Biochemist: How does a nanobody grip a helical surface where glutamates and polar amides surround a few small hydrophobic side chains? It has to cover the greasy parts without stranding the charges. The target is a YCII-related domain-containing protein.

Target sequence: MYFLLFYDYIENVVDKRTPYREAHLALVNEYLEQGEIQLAGAFADPVDGAVLVFKTENKEHIEEFVRQDPYVQNGLVTKWRIREWRVVTGK

Starting nanobody: QVQLQESGGGLVQPGGSLRLSCAASGSVSSIYNSGWYRQPPGKQREWVATIFRRGGMLYADSVKGRFAISRDNAKNTVYLQMNDLKPEDTAVYYCNAFSLSGTSWGQGTQVTVSS

In silico complex, binder last:
């Protein structure tokens, strides 16, 4: 099953994320290596949110990712939500 | 709430070793992960290492192969073993813990690597 994880970021997240960005990307890369994250990115102009594409049979794995994410843990994410994504084309 | 106390910092020569400790008290059973950050002089705080409740470990590229994070659950203590220390490792080292009650930080311990 595919899911979208949406993040909403605080104002000026690009500046504020600097101390946590390497830890965040290391976590993302771990999930990517395990095949659960397929693609992840921040929105551009403005950088006010992100979407992470998950492929998993267990939505709890996405919630565990959120709890472990230094962006969430350090208050850079003001809101997050998970939506099931019915993929029609592209993989 | 979780309270954290670092110890083990000091002055060391390049190539030397130090072991930092981070003792946790309070609601320690709810901790999802613990980690180390550092703040070099005049720079922003940067991530060093993380240990997860289930034992997974992640490291910043700048410390891979030189630093090792570990945990003693009986003592509620997380360690950072720092080997082959370099002048650029000079910083105040902070431990943190993430739990259901939020994020906790220690007060920091100074590590100075100087010849």
């Amino acid at each position: 099953m595919y899911f979208l994880l949406f993040y909403d970021y605080i104002e000026n997240v690009v500046d504020k994320r600097t101390p946590y960005r390497e830890a965040h990307l290391a976590l993302v890369n771990e999930y990517l290596e395990q095949g659960e994250i397929q693609l992840a990115g921040a929105f551009a102009d403005p950088v006010d949110g992100a979407v992470l594409v998950f492929k998993t049979e267990n939505k709890e794995h996405i919630e565990e990712f959120v709890r472990q994410d230094p962006y969430v843990q350090n208050g850079l994410v003001t809101k997050w939500r998970i939506r099931e994504w019915r993929v029609v084309t592209g993989k | 709430q979780v309270q954290l106390q670092e110890s083990g910092g000091g002055l060391v020569q390049p190539g030397g070793s130090l072991r930092l400790s981070c003792a946790a008290s309070g609601s320690v059973s709810s901790i999802y992960n613990s980690g180390w950050y550092r703040q070099p002089p005049g720079k922003q705080r940067e991530w060093v290492a993380t240990i997860f409740r289930r034992g997974g470990m992640l490291y910043a590229d700048s410390v891979k192969g030189r630093f090792a994070i570990s945990r003693d659950n009986a003592k509620n203590t997380v360690y950072l073993q720092m080997n082959d220390l370099k002048p650029e490792d000079t910083a105040v080292y902070y431990c943190n813990a993430f739990s259901l009650s939020g994020t906790s930080w220690g007060q920091g311990t100074q590590v100075t690597v100087s010849s």

Structural biologist: Every structure and binding outcome here is a computed estimate, and none has been measured. Numbering runs sequentially along each chain, with no antibody scheme. Each mutant is compared with the parent sequence, meaning the best design so far.

Biochemist: Is there any binding benefit from T103H, in CDR3?

Structural biologist: None; it's a predicted liability. The binder's T103 hydrogen-bonds to the backbone of target Q73. A bulkier ring may not preserve that bond, but this mutant can't be placed reliably, so that is conjecture.

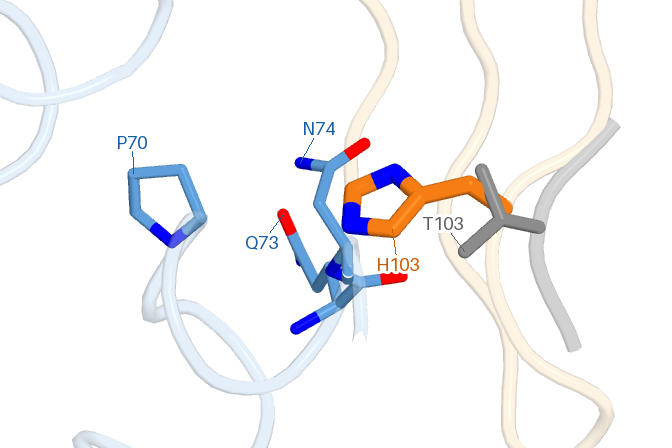
T103H overlaid on the earlier pose, with the old side chain gray, the new one orange and target P70, Q73 and N74 blue. In every panel, a dashed line is a polar contact in that particular model; the text follows the consensus of the predictions, so the two can differ.

Biochemist: Could S34M/L58M weaken the interaction?

Structural biologist: Unlikely; predicted binding stays similar. S34 in CDR1 has no stable contact, while L58 in CDR2 rests on target A26 and L27. Methionine keeps that hydrophobic character, though its placement is uncertain. The parent sequence stays.

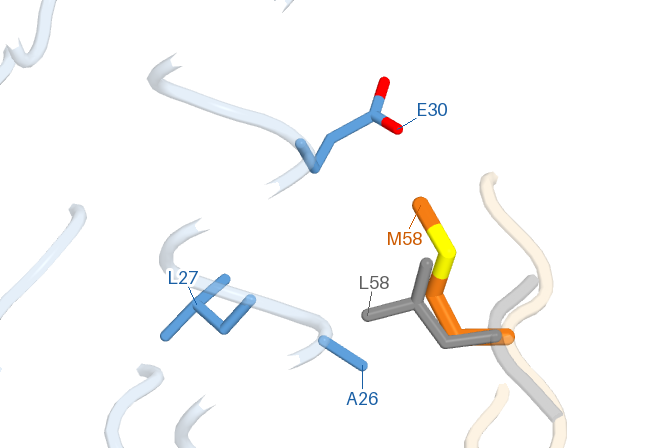
L58M overlaid on the earlier pose, near target A26, L27 and E30.

Biochemist: Where does Y32R/T103H rank?

Structural biologist: Below the parent sequence in predicted binding. Y32 in CDR1 lies against target R67, so arginine could bring repulsion. But the pose is unreliable, and T103H is unfavorable alone, so I can't blame the arginine.

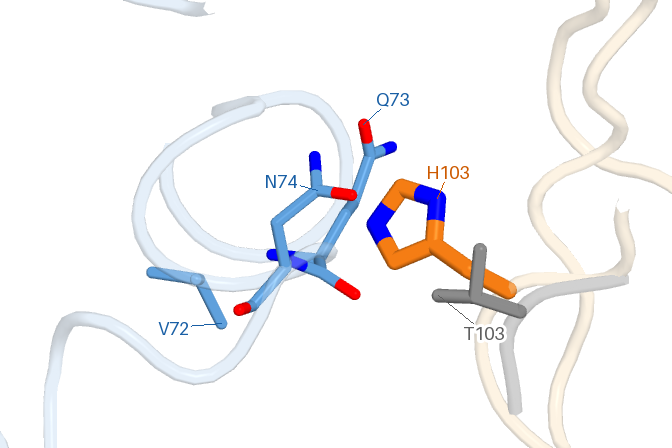
T103H overlaid on the earlier pose, near target V72, Q73 and N74.

Biochemist: Does the nanobody bind better with T103N?

Structural biologist: Yes, it's predicted to. The hydrogen bond moves from the target's Q73 backbone to its N74. Asparagine's amide can both donate and accept, which plausibly suits this polar patch. This becomes the parent sequence.

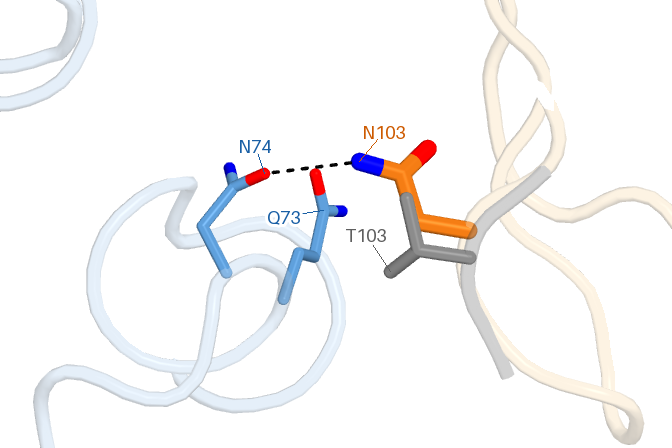
T103N beside target Q73 and N74.

Biochemist: Does L58Y/N103Q offer any benefit?

Structural biologist: Yes, a predicted benefit, and both edits carry forward. Q103 keeps the bond to target N74. Where leucine covered target A26 and L27, Y58 spans A26, N29 and E30, hydrogen-bonding to E30's side chain and backbone. A ring with a hydroxyl seems suited to this mixed surface, though the edits arrive together.

Nearby, binder F52 moves from target Q68 to A26 and E30, binder N33 trades its bond to Q73 for one to Q68, and binder Y37 leaves target Y20.

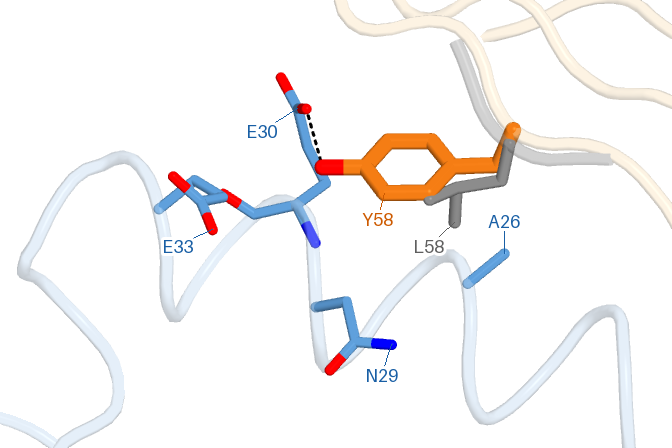
L58Y near target A26, N29, E30 and E33, with the old binder laid onto the new pose.

Biochemist: Might Y32S/F98L loosen the interaction?

Structural biologist: Probably not; it's expected to stay similar. S32 still meets target E64 and Q68 but loses R67. In CDR3, L98 keeps target Q68 while giving up phenylalanine's contact with P70 and Q73. New links may compensate: a salt bridge from binder R53 to E64, and a hydrogen bond from binder Q103 to Q73. Neither edit is kept.

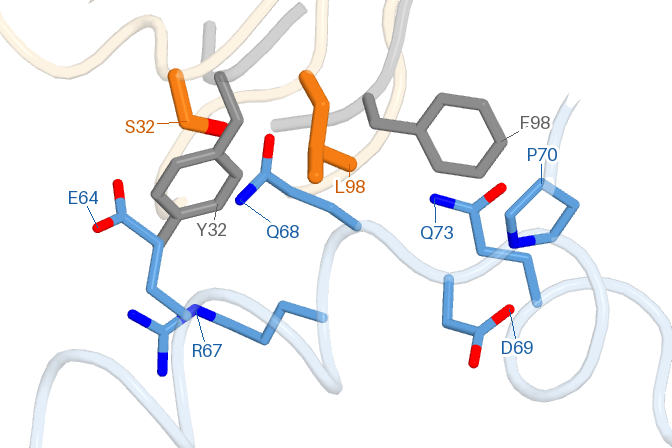
F98L and Y32S near target E64, R67, Q68, P70 and Q73.

Biochemist: How should V28I/F98Q be ranked?

Structural biologist: Above the parent sequence, by prediction, so it takes over. Binder position 28, in CDR1, makes no lasting contact either way. Q98 replaces the ring's contact with target Q68, P70 and Q73 with a hydrogen bond to Q73. Pairing amides is a plausible gain, but an indirect effect of I28 remains possible.

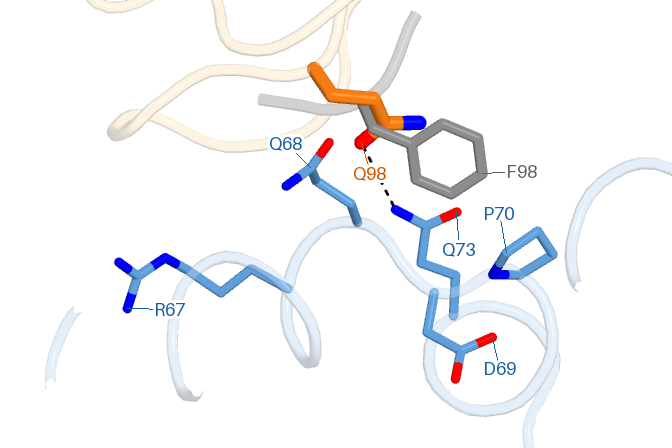
F98Q near target Q68, P70 and Q73.

Biochemist: Is binding better with Y32D/G56L?

Structural biologist: No, it's predicted to be far worse. Y32 touches target E64 and Q68 and hydrogen-bonds to R67. Aspartate forms a salt bridge with R67 but puts negative charge beside E64. In CDR2, G56 only grazes target E30, whereas leucine presses against E30 and E33, and binder Y58 loses a hydrogen bond to E30. Repulsion or crowding could be responsible.

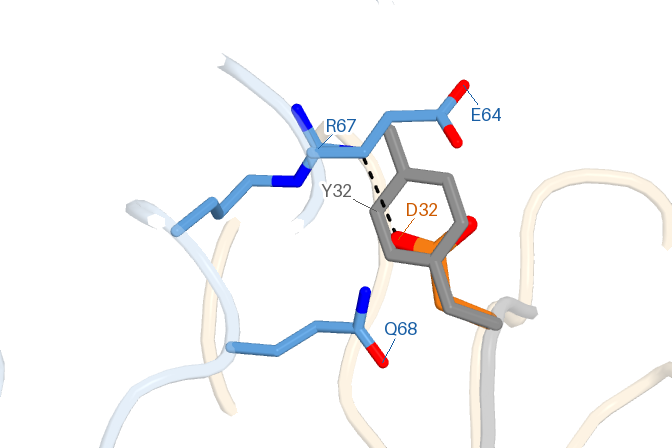
Y32D among target E64, R67 and Q68.

Biochemist: Any benefit from Y32R/G56V?

Structural biologist: None; it's a large predicted liability. R32 forms a salt bridge with target E64 but gives up Q68 and R67, and V56 just brushes target E30 and E33. Binder R54 gains salt bridges to those last glutamates, while Y58 swaps a bond to E30 for one to E33. Extra ion pairs guarantee little. Both mutants that replace G56 disturb Y58, hinting that glycine leaves it room, but both also put a charge at 32.

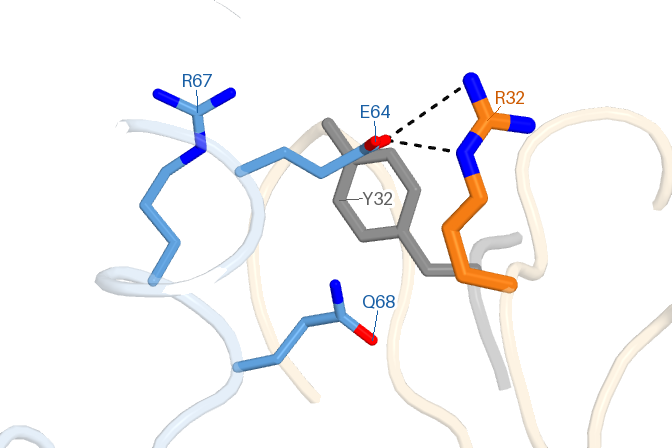
Y32R among target E64, R67 and Q68.

Biochemist: Could Y32I/Q103E weaken binding?

Structural biologist: Unlikely; the prediction is about the same. I32 retains contact with target E64 and Q68 without the hydrogen bond to R67, suggesting that bond is dispensable. Binder position 103 now only skims target Q73, as either glutamine or glutamate. The parent sequence stands.

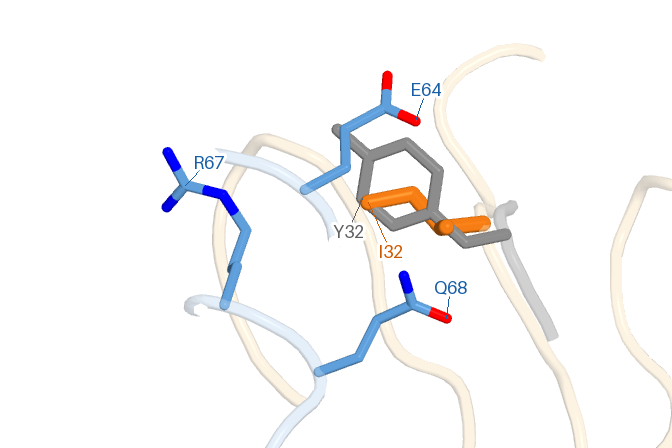
Y32I beside target E64, R67 and Q68.

Biochemist: Where would F52G rank?

Structural biologist: Far below the parent sequence in predicted binding. F52 in CDR2 covers target A26, L27 and E30. Glycine removes the whole side chain and loosens the backbone. No dependable pose emerges, but losing that hydrophobic cover is the likely cost.

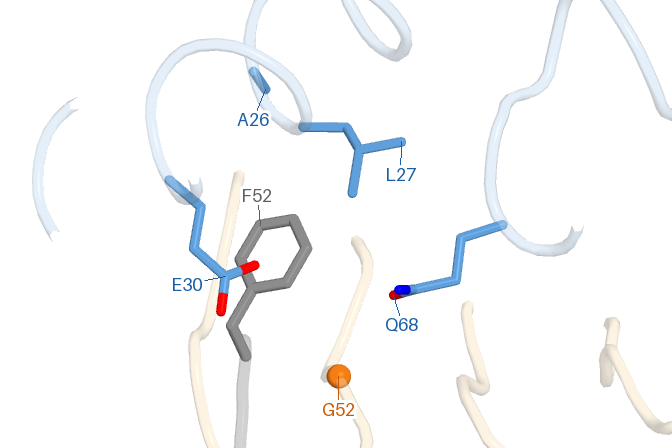
F52G near target A26, L27, E30 and Q68.

Biochemist: Does F52N/Q103H bind better?

Structural biologist: No, far worse in the prediction, and its pose is uncertain. Asparagine is probably too small and polar to replace the ring over target A26 and L27. Q103 has only a marginal contact with target Q73 to lose, but histidine there is unfavorable in the starting design, so either edit could contribute.

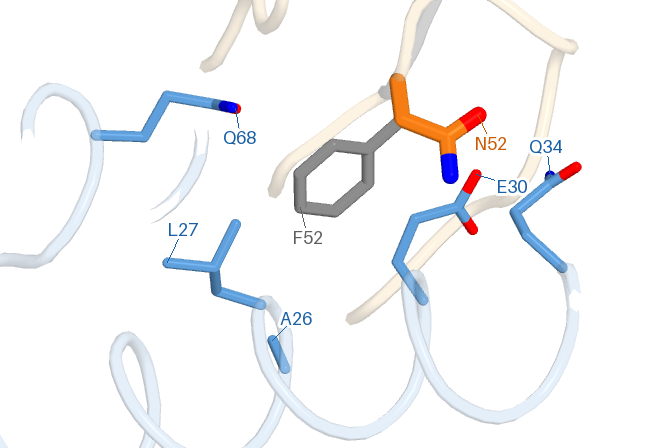
F52N overlaid on the earlier pose, near target A26, L27 and E30.

Biochemist: Is anything gained with I31L/Q103S?

Structural biologist: Yes, a predicted benefit, making this the parent sequence. Binder position 31, in CDR1, has no consistent contact before or after. S103 gives up the faint touch on target Q73, and binder Y32 loses its bond to R67. The contacts don't explain this gain.

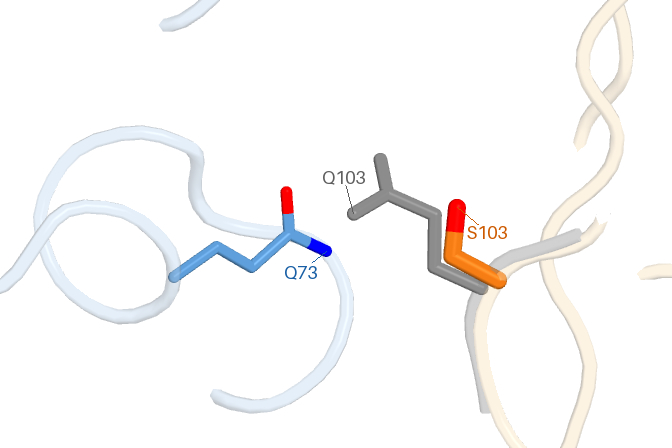
Q103S near target Q73.

Biochemist: Could Y58L weaken the interaction?

Structural biologist: Yes, it likely weakens it greatly. Leucine still touches target A26 and E30, but loses N29 and tyrosine's hydrogen bonds to the E30 side chain and the N29 and E30 backbone. Binder Y32 also leaves target E64 and Q68, while binder Y37 and F52 regain their old contacts with Y20 and Q68. This single edit isolates Y58, whose reach and polar bonds appear to hold the arrangement together.

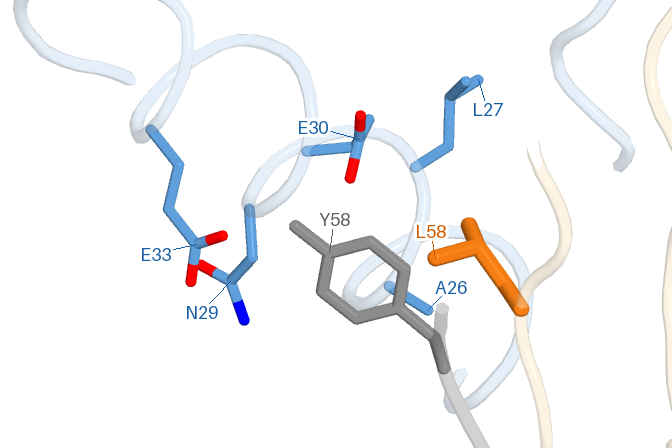
Y58L near target A26, N29 and E30.

Biochemist: How does Y32Q/Y58I rank?

Structural biologist: Far below the parent sequence, as computed. It replaces the tyrosine on target E64 and Q68 as well as the one bonded to N29 and E30, and the new contacts can't be trusted. Isoleucine, like leucine, lacks a hydroxyl, which could suffice to explain it. Q32's share is unknown.

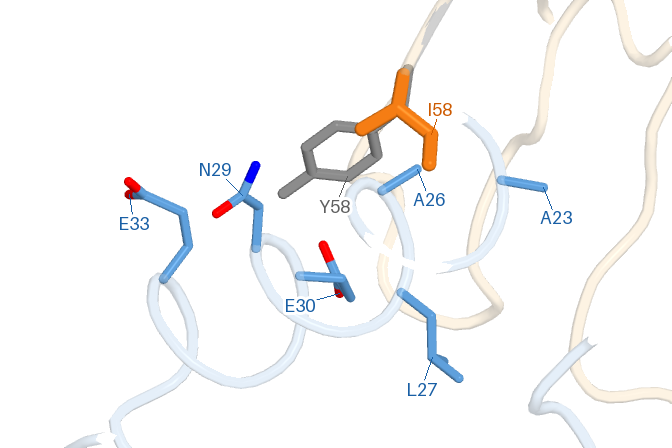
Y58I overlaid on the earlier pose, near target A26, N29 and E30.

Biochemist: Is the target bound better with F52E?

Structural biologist: No, predicted binding is far worse. There's no reliable pose, but a carboxylate would be a poor substitute for the ring against target A26 and L27, and could repel E30. As with glycine and asparagine, the broad nonpolar face is gone.

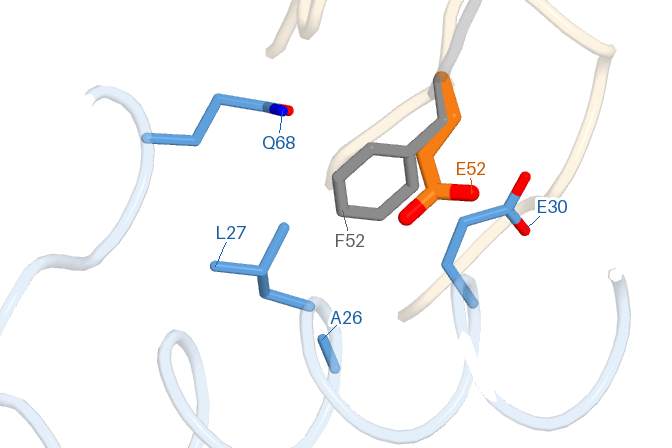
F52E overlaid on the earlier pose, near target A26, L27 and E30.

Biochemist: Any benefit from Y58L/Q98F?

Structural biologist: None; the predicted penalty is large. L58 settles on target A26 and L27 without tyrosine's hydrogen bonds, and F98 leans on target Q73 instead of bonding to it. The binder shifts, restoring starting contacts such as its Q44 with target T18, while its F52 leaves A26. Y58L is very costly alone, so this says little about position 98.

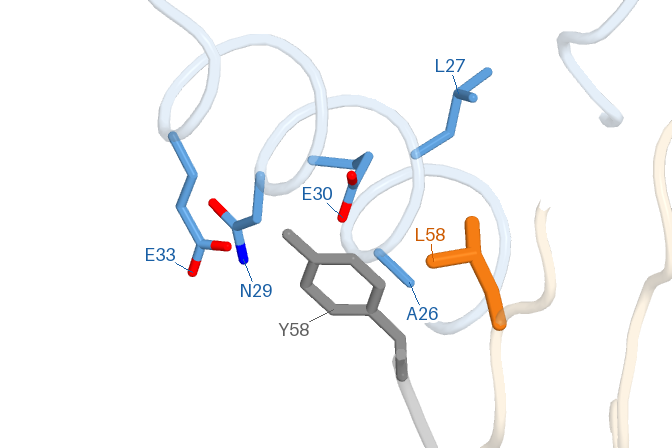
Y58L near target A26, L27, N29 and E30.

Biochemist: Might M57I/S103N weaken binding?

Structural biologist: Unlikely; it should stay similar in the model. Binder position 57, in CDR2, makes no persistent contact with either side chain. N103 only brushes target Q73, without its earlier bond to N74, so asparagine's value seems to depend on the surrounding interface. Neither edit is kept.

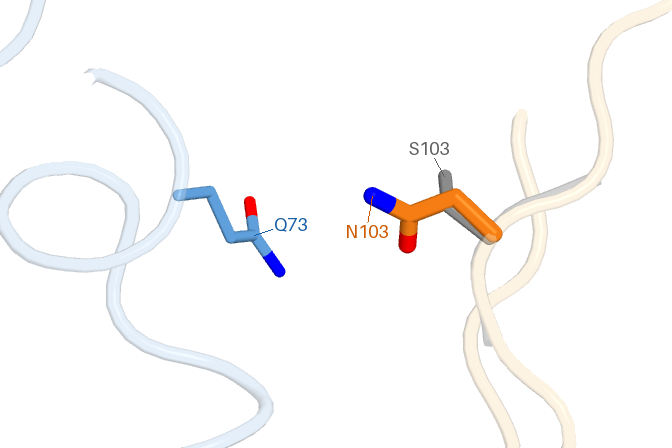
S103N near target Q73.

Biochemist: Which design comes out best overall?

Structural biologist: The one carrying V28I/I31L/L58Y/F98Q/T103S. It's predicted to bind far better than the start, with a confidently modelled interface.

Final nanobody: QVQLQESGGGLVQPGGSLRLSCAASGSISSLYNSGWYRQPPGKQREWVATIFRRGGMYYADSVKGRFAISRDNAKNTVYLQMNDLKPEDTAVYYCNAQSLSGSSWGQGTQVTVSS

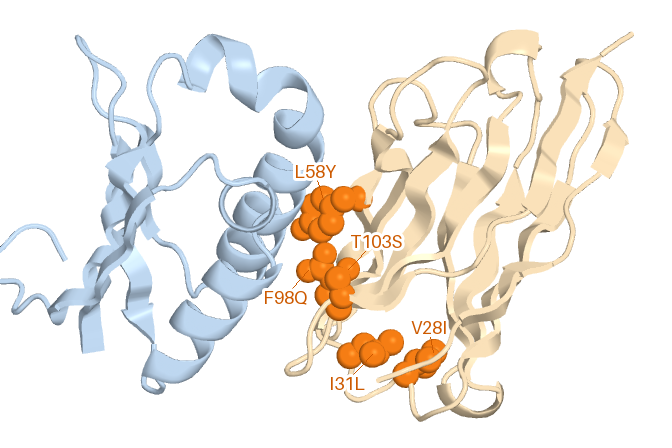
The final complex, with the target pale blue, the binder pale orange and side chains that differ from the start as orange spheres.

Biochemist: So what does this target want from a binder?

Structural biologist: The predictions most clearly favor two CDR2 aromatics: phenylalanine at 52 covering target A26, L27 and E30, and tyrosine at 58 adding hydrogen bonds to N29 and E30. Around them, binder N33 and Q98 offer amides to target Q68 and Q73, though Q98's benefit is never isolated. Binder R53 and R54 pair with target E64 and E36, and framework W47 covers target E22, A23 and A26, but those positions are untested.

Position 32, against target E64 and Q68, appears to tolerate tyrosine, serine or isoleucine. Position 103 ends up peripheral, and small polar side chains suit it.

The predictions argue against small or polar replacements at 52, a return to aliphatic side chains at 58, and histidine at 103. Less certainly, since those edits come paired, they favor avoiding charge at 32 and keeping glycine at 56.